The target was a GIY-YIG domain-containing protein from Gammaproteobacteria.

Target sequence: MTDSKVSANWYVYLVRTPSNALYCGITTDVDRRFQQHCSGKGAKALKGKSPLSLVWSDVAGMNRSDASKIEHRLKRIPKAQKESLVTGDLSLDLLLKTQ

Starting minibinder sequence: GSESASEAGLSPRERRRRELLRVAAVNFDGIVLEEAEDLASSGATSRAARRKMIRHVREELAERARKYAETPEEYRDLSALYDRKLAEYIRRHQ

Predicted starting complex, target first:
């Protein structure tokens, strides 16, 4: 449980908009990327949609390729399953065990 | 000892420097990925749009180097790593 601001991991995350939509992305620094989205300097889909909430994140591996596969997987699942990740009823590990 | 194995013989400062640079290389990939995705989602494909994206990447890297370096030496090391990696990226994506 280091509180280090420097990390060698990739992360996958979900951001909630005021319209209750969930945006999925990957990054190596969740706090920095979230602040970019909040300041309007991030994804086009999130511009002008403040306030944003970072509602979930998890480790997505040690390299870009693995993280990208996880991001692709999360973008294809139904919103209800993304909501289950947010509530903790579904874990990323369990999700990845399914084909 | 002065010739200890890399993990056992490093001072806390040297261990921090090595870890800082290792993580910086990973974070470079993250910043470039994020900016490339943001550019793609905007639909802009011109060389001018790509140059603007590169300028933004350079600004983000400089900000990160200033934020996480604790000494002038660390700042120089981070900046040098980022300059090298960005130059390599630019060459590969002419």
């Amino acid at each position: 449980m280091t509180d280090s601001k420097v990390s060698a991991n990739w992360y996958v995350y979900l951001v909630r908009t005021p319209s209750n939509a969930l945006y999925c992305g990957i990054t190596t620094d969740v706090d920095r990327r979230f602040q970019q989205h909040c300041s309007g300097k991030g994804a086009k889909a999130l511009k002008g949609k403040s306030p944003l909430s970072l509602v979930w994140s998890d480790v997505a591996g040690m390299n870009r390729s693995d993280a990208s596969k996880i991001e692709h997987r999360l973008k294809r699942i139904p919103k209800a399953q993304k909501e289950s990740l947010v509530t903790g009823d579904l874990s990323l590990d369990l999700l990845l065990k399914t084909q | 000892g002065s010739e200890s194995a890399s993990e056992a013989g490093l001072s806390p400062r040297e261990r921090r420097r090595r870890e800082l640079l290792r993580v910086a290389a990973v974070n470079f990939d993250g910043i470039v990925l994020e900016e490339a995705e943001d550019l793609a989602s905007s639909g802009a494909t011109s060389r001018a749009a790509r140059r603007k994206m590169i300028r933004h990447v350079r600004e983000e890297l400089a900000e990160r180097a200033r934020k996480y370096a604790e000494t002038p030496e660390e700042y120089r090391d981070l900046s040098a790593l980022y300059d090298r990696k960005l130059a390599e990226y630019i060459r590969r994506h002419q």

Every structure and binding outcome described here was predicted by computation, not measured.

The binder bearing I31W was predicted to engage the target far less tightly than the starting design. I31, in the binder's first helix, had packed against target R32, whereas the tryptophan variant could not be placed reliably on the target. The indole ring may have been too bulky for that spot, though without a trustworthy structure this was only an inference. The starting design remained the current lead.

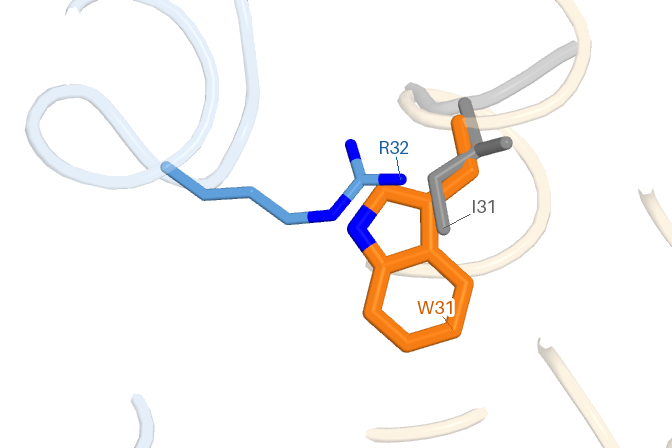
I31W beside target R32, with the old side chain in gray, the new one in orange and target residues in blue. Each close-up shows one of several predicted models, with close polar atoms joined by dashes; the discussion ignores those that don't recur across predictions.

The complex formed with the L33Y variant was predicted to be tighter than with the current lead. Tyrosine at this first-helix position packed against the same target residues as leucine had: W10, I26 and R64. Its larger aromatic surface plausibly covered that patch more fully. An unfavorable approach between binder E37 and target E71, both negatively charged, also disappeared. L33Y was carried forward.

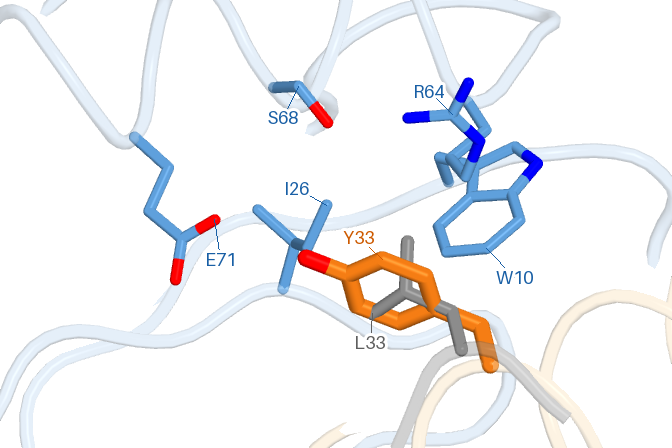
L33Y among target W10, I26, R64, S68 and E71.

Modelling suggested that Y33Q and D38W together greatly hindered recognition of the target. Binder Y33 had rested on target W10, I26 and R64, while binder D38, further along the first helix, had formed a salt bridge with target R33 and packed against target G42. No dependable binding arrangement emerged for the variant. Losing either the aromatic ring or the negative charge could have been responsible, and both mutations were discarded.

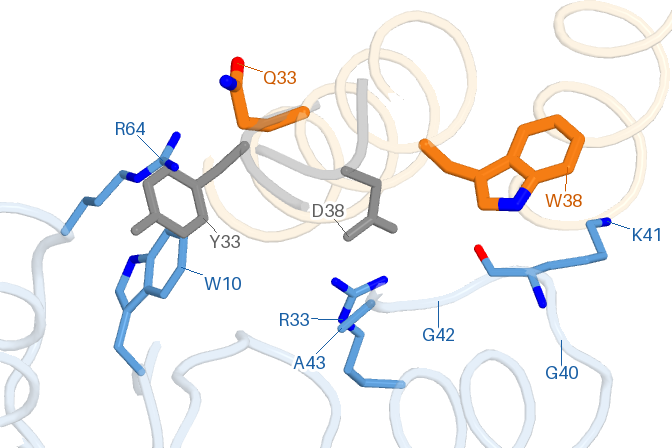
D38W and Y33Q with nearby target residues, including W10, R33, G42 and R64.

The computed outcome of V26A with Y33E was a strongly destabilized complex. In the current lead, first-helix V26 lay against target A8 and T28, and binder Y33 covered the patch around target W10. The variant's placement was too uncertain to assign contacts. Alanine offers less packing surface than valine, and glutamate is costly to bury against nonpolar side chains, so either could have hurt. Neither was kept.

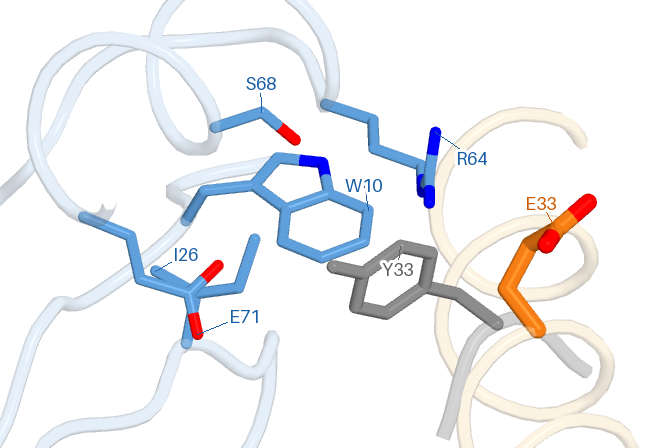
Y33E with target W10, I26, R64, S68 and E71.

The variant with D38K and S42E, both in the first helix, was predicted to be a weaker binder than the current lead. Binder K38 made a hydrogen bond to the backbone of target K41, replacing the aspartate's salt bridge with target R33 and its packing on target G42. Binder residue 42 only grazed target K44, whether serine or glutamate. The charge reversal seemed the likelier cause, although this pair could not establish it. The lead was unchanged.

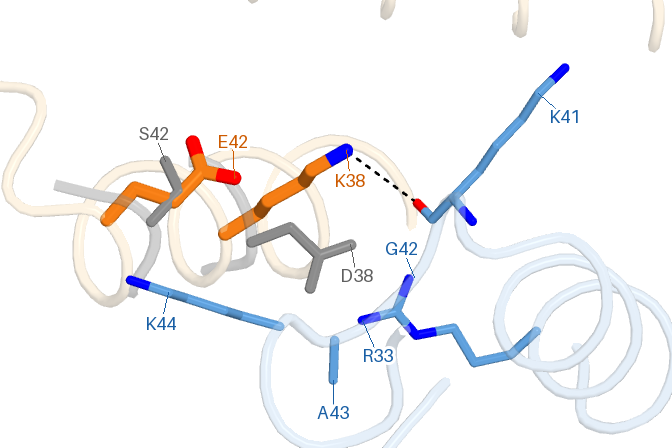
D38K and S42E beside target R33, K41, G42, A43 and K44.

Against the target, the N27Q variant was predicted to perform better than the current lead. The first-helix asparagine had formed a hydrogen bond with target T28. Glutamine bonded to the backbone of that loop residue and also packed against it. Both side chains end in an amide, so glutamine's extra methylene probably supplied useful reach and surface. N27Q joined L33Y in the lead.

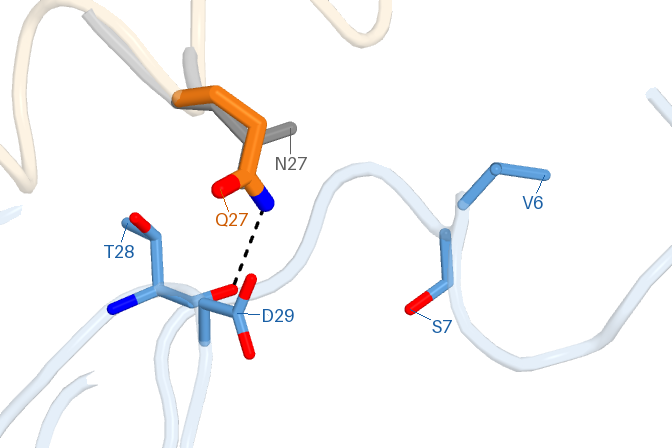
N27Q near target V6, S7, T28 and D29.

The binder bearing Q27D was expected to engage the target less tightly than the current lead. Glutamine's backbone hydrogen bond and packing at target T28 gave way to marginal contact with target T28 and R32. A salt bridge between binder E60 and target R32 was also lost. Aspartate is shorter and, when charged, cannot donate a hydrogen bond, either of which might have mattered. Q27 stayed.

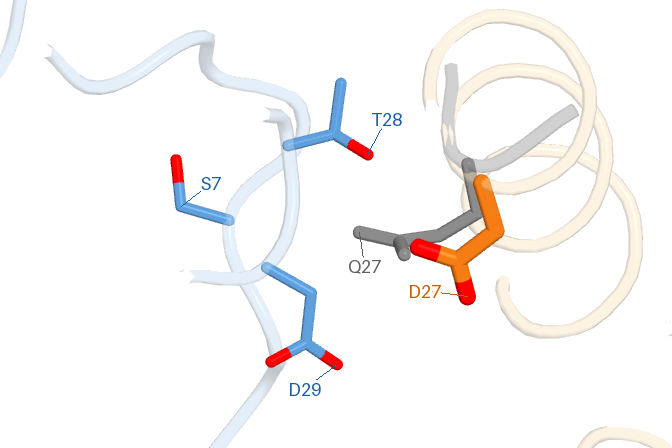
Q27D near target S7, T28 and D29.

With the binder mutation D29Y, the modelled complex was likely looser than with the current lead. This first-helix position only brushed target W10 before and after, so the aromatic ring gained no real packing. Elsewhere, binder E35 lost its hydrogen bond to target Q36. The contacts at the mutated site did not explain the decline, and the mutation was dropped.

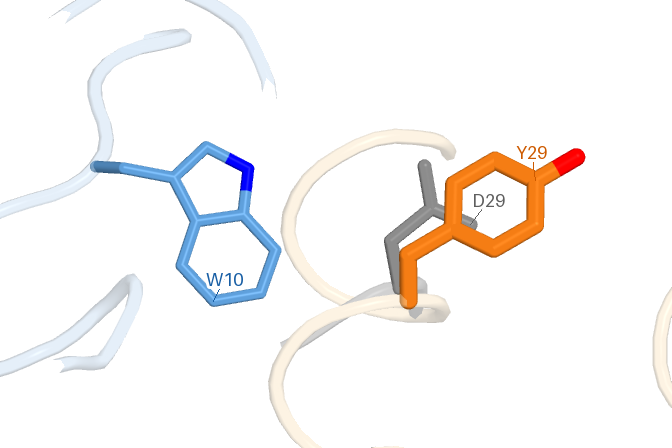
Binder mutation D29Y beside target W10.

The predictions suggested that combining Q27D with E37R hindered recognition of the target. Binder D27 formed a salt bridge with target R32 in place of glutamine's contacts with target T28. In the same helix, E37 had lacked a steady partner, while R37 paired with target E71 but also approached the positively charged target K75. The hydrogen bond from binder E35 to target Q36 disappeared. The new salt bridges apparently did not cover these costs, and the pair was not retained.

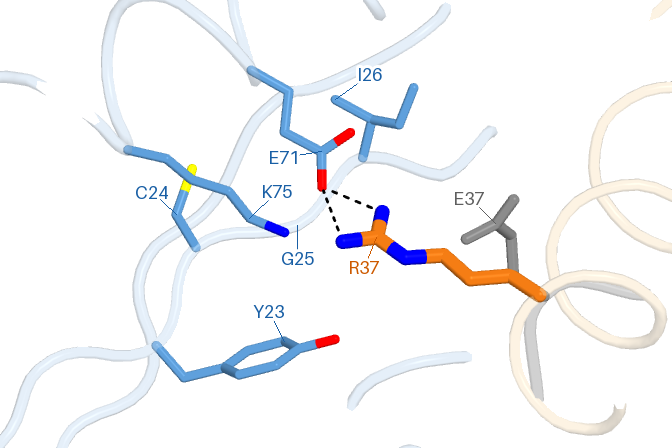
E37R with surrounding target residues, including I26, E71 and K75.

The predicted effect of D38L was to destabilize the complex relative to the current lead. Leucine only skimmed target K41 and G42, giving up the salt bridge with target R33 and the packing on G42. This single mutation supported what the earlier pairs had left open: binder position 38 seemed to favor an acidic side chain facing the target's arginine. D38 was kept.

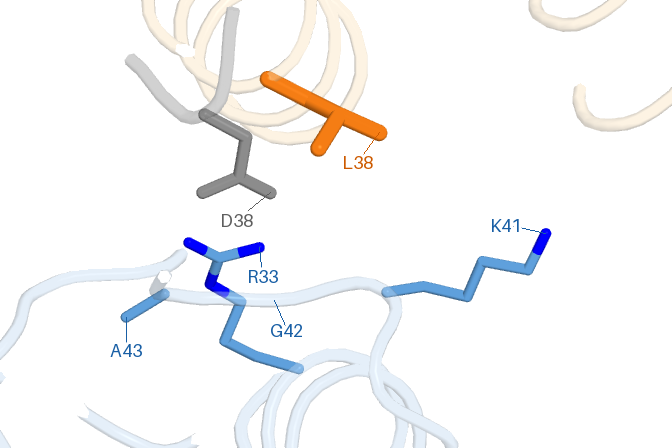
D38L beside target R33, K41, G42 and A43.

The G30I variant was computed to be a far weaker binder than the current lead. G30, in the first helix, had made only glancing contact with target W10 and T28, and with isoleucine no convincing complex was found. Because glycine has just a hydrogen for a side chain, it may have let the helix sit close to the target where a branched group could not fit. The glycine stayed.

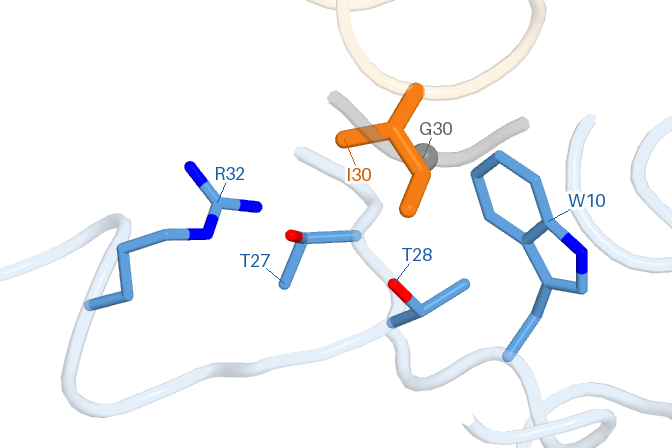
G30I among target W10, T27, T28 and R32.

The variant carrying I31P and E60Q performed worse against the target than the current lead in the predictions. Binder P31 lost isoleucine's packing on target R32 and only grazed target T28. In the second helix, Q60 replaced a salt bridge to target R32 with a hydrogen bond and packing.

Other contacts shifted too. Binder Q27 and D38 gained hydrogen bonds to the backbones of target S7 and A43, respectively, and binder V26 came away from target T28. Binder R64 traded its salt bridge with target D29 for a hydrogen bond to target T28. Proline may have distorted the first helix, but its effect could not be separated from that of E60Q. Neither was adopted.

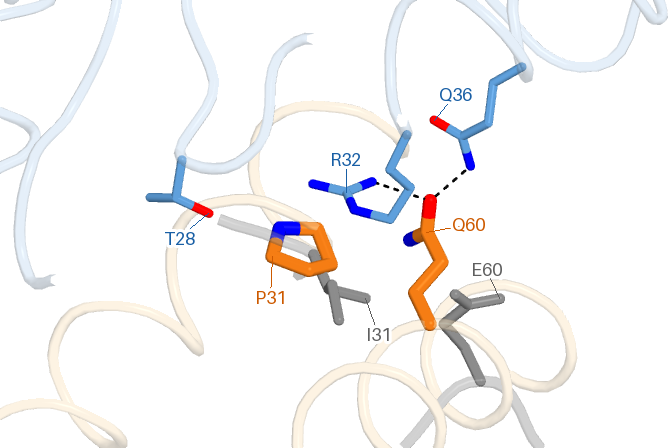
E60Q and I31P with target T28, R32 and Q36.

The binder bearing E34R and E60D was predicted to hold the target much less tightly than the current lead. First-helix E34 had formed a hydrogen bond with target T27 and a salt bridge with target R32, and had packed against target R33. Binder E60 had also paired with target R32. The variant had no reliable bound position. An arginine facing these target arginines would probably be repelled, and the shorter aspartate might have fallen out of reach. Both glutamates were retained.

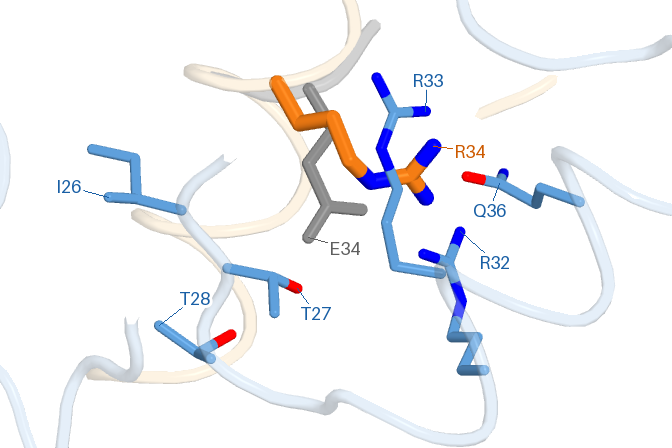
E34R, with the variant laid onto the earlier design's pose, near target I26, T27, T28, R32, R33 and Q36.

The complex formed with the binder bearing E19L and R64N was predicted to be tighter than with the current lead. In the first helix, L19 packed against target V6, which glutamate had scarcely reached. In the second, binder R64 had formed a salt bridge with target D29 while lying close to the like-charged target R32, and N64 made no lasting contact.

Binder K67 now paired with target D29. Binder E60 exchanged its salt bridge with target R32 for a hydrogen bond to target Q36, which binder E35 released. Better nonpolar packing and relief of repulsion were both plausible explanations, but neither mutation was tested alone. Both were carried forward.

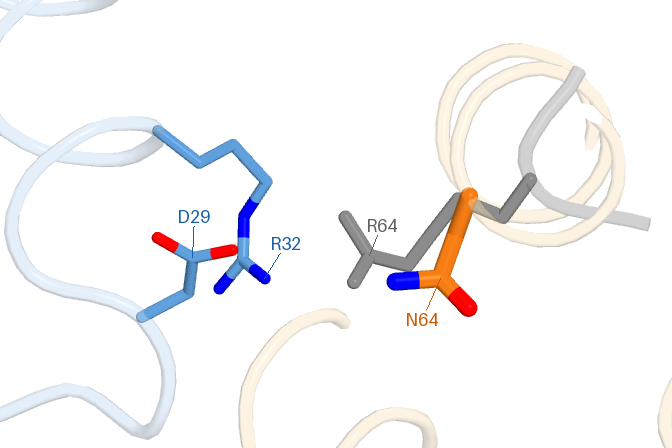
Binder mutation R64N near target D29 and R32.

Modelling suggested that E37R alone did not appreciably affect recognition of the target. Where binder E37 had no steady contact, arginine again formed a salt bridge with target E71 and came close to target K75. Binder E34 gained packing on target T27, but binder Y33 lost a hydrogen bond to target E71 that was present in the current lead. The gains and losses may have cancelled, and the mutation was not kept.

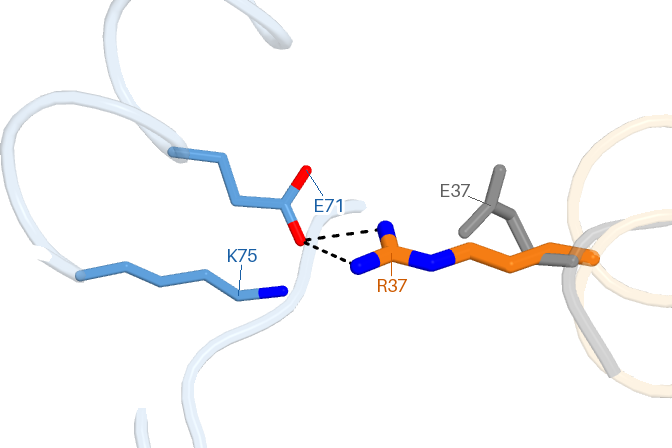
E37R beside target E71 and K75.

H93N left the predicted stability of the complex essentially unchanged. Neither histidine nor asparagine at this position in the binder's third helix made a persistent contact with the target, which was consistent with the neutral result. The current lead stood.

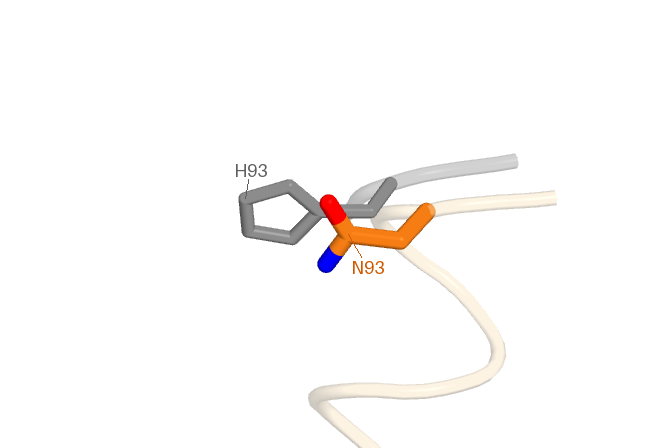
H93N, with no target residue close enough to be drawn.

The S2E variant was about the same as the current lead in predicted binding. This position lay in a loop near the binder's amino terminus and had no stable target contact before or after, so the added charge presumably had little to act on. S2E was not retained.

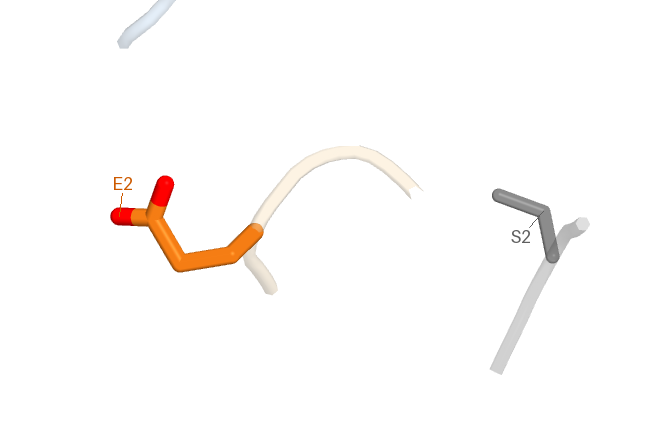
S2E, with the old binder laid onto the new pose and no target residue close enough to be drawn.

The best design overall carried E19L, N27Q, L33Y and R64N. It was predicted to bind far better than the starting design, and its interface was modelled with confidence.

Final sequence: GSESASEAGLSPRERRRRLLLRVAAVQFDGIVYEEAEDLASSGATSRAARRKMIRHVREELAENARKYAETPEEYRDLSALYDRKLAEYIRRHQ

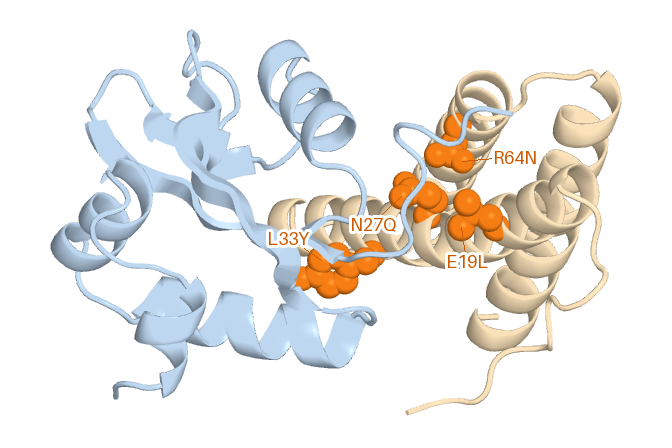
The whole final complex, with the target in pale blue, the binder in pale orange and the side chains that differ from the start as orange spheres.

Taken together, the predictions favored an interface carried mainly by the binder's first helix. Nonpolar side chains at binder positions 19, 20, 23 and 26 lay along the target's loop residues V6 to A8 and T28. Glutamine suited binder position 27 better than the shorter asparagine or aspartate, reaching the backbone of target T28. Tyrosine was preferred at binder position 33, where it packed on target W10, I26 and R64 and, in the final design, hydrogen bonded to target E71. Acidic binder residues E34 and D38 met target R32 and R33, with binder I31 packing on R32. From the second helix, E60 bonded to target Q36 and K67 paired with target D29.

The predictions argued against bulky replacements for binder G30 or I31, tyrosine at binder position 29, and removing the acid at position 38. Glutamine or glutamate at 33, proline at 31 and arginine at 34 also appeared unfavorable, though each was seen only alongside another mutation. A new salt bridge was not enough in itself when it came with a nearby like charge or the loss of an existing hydrogen bond.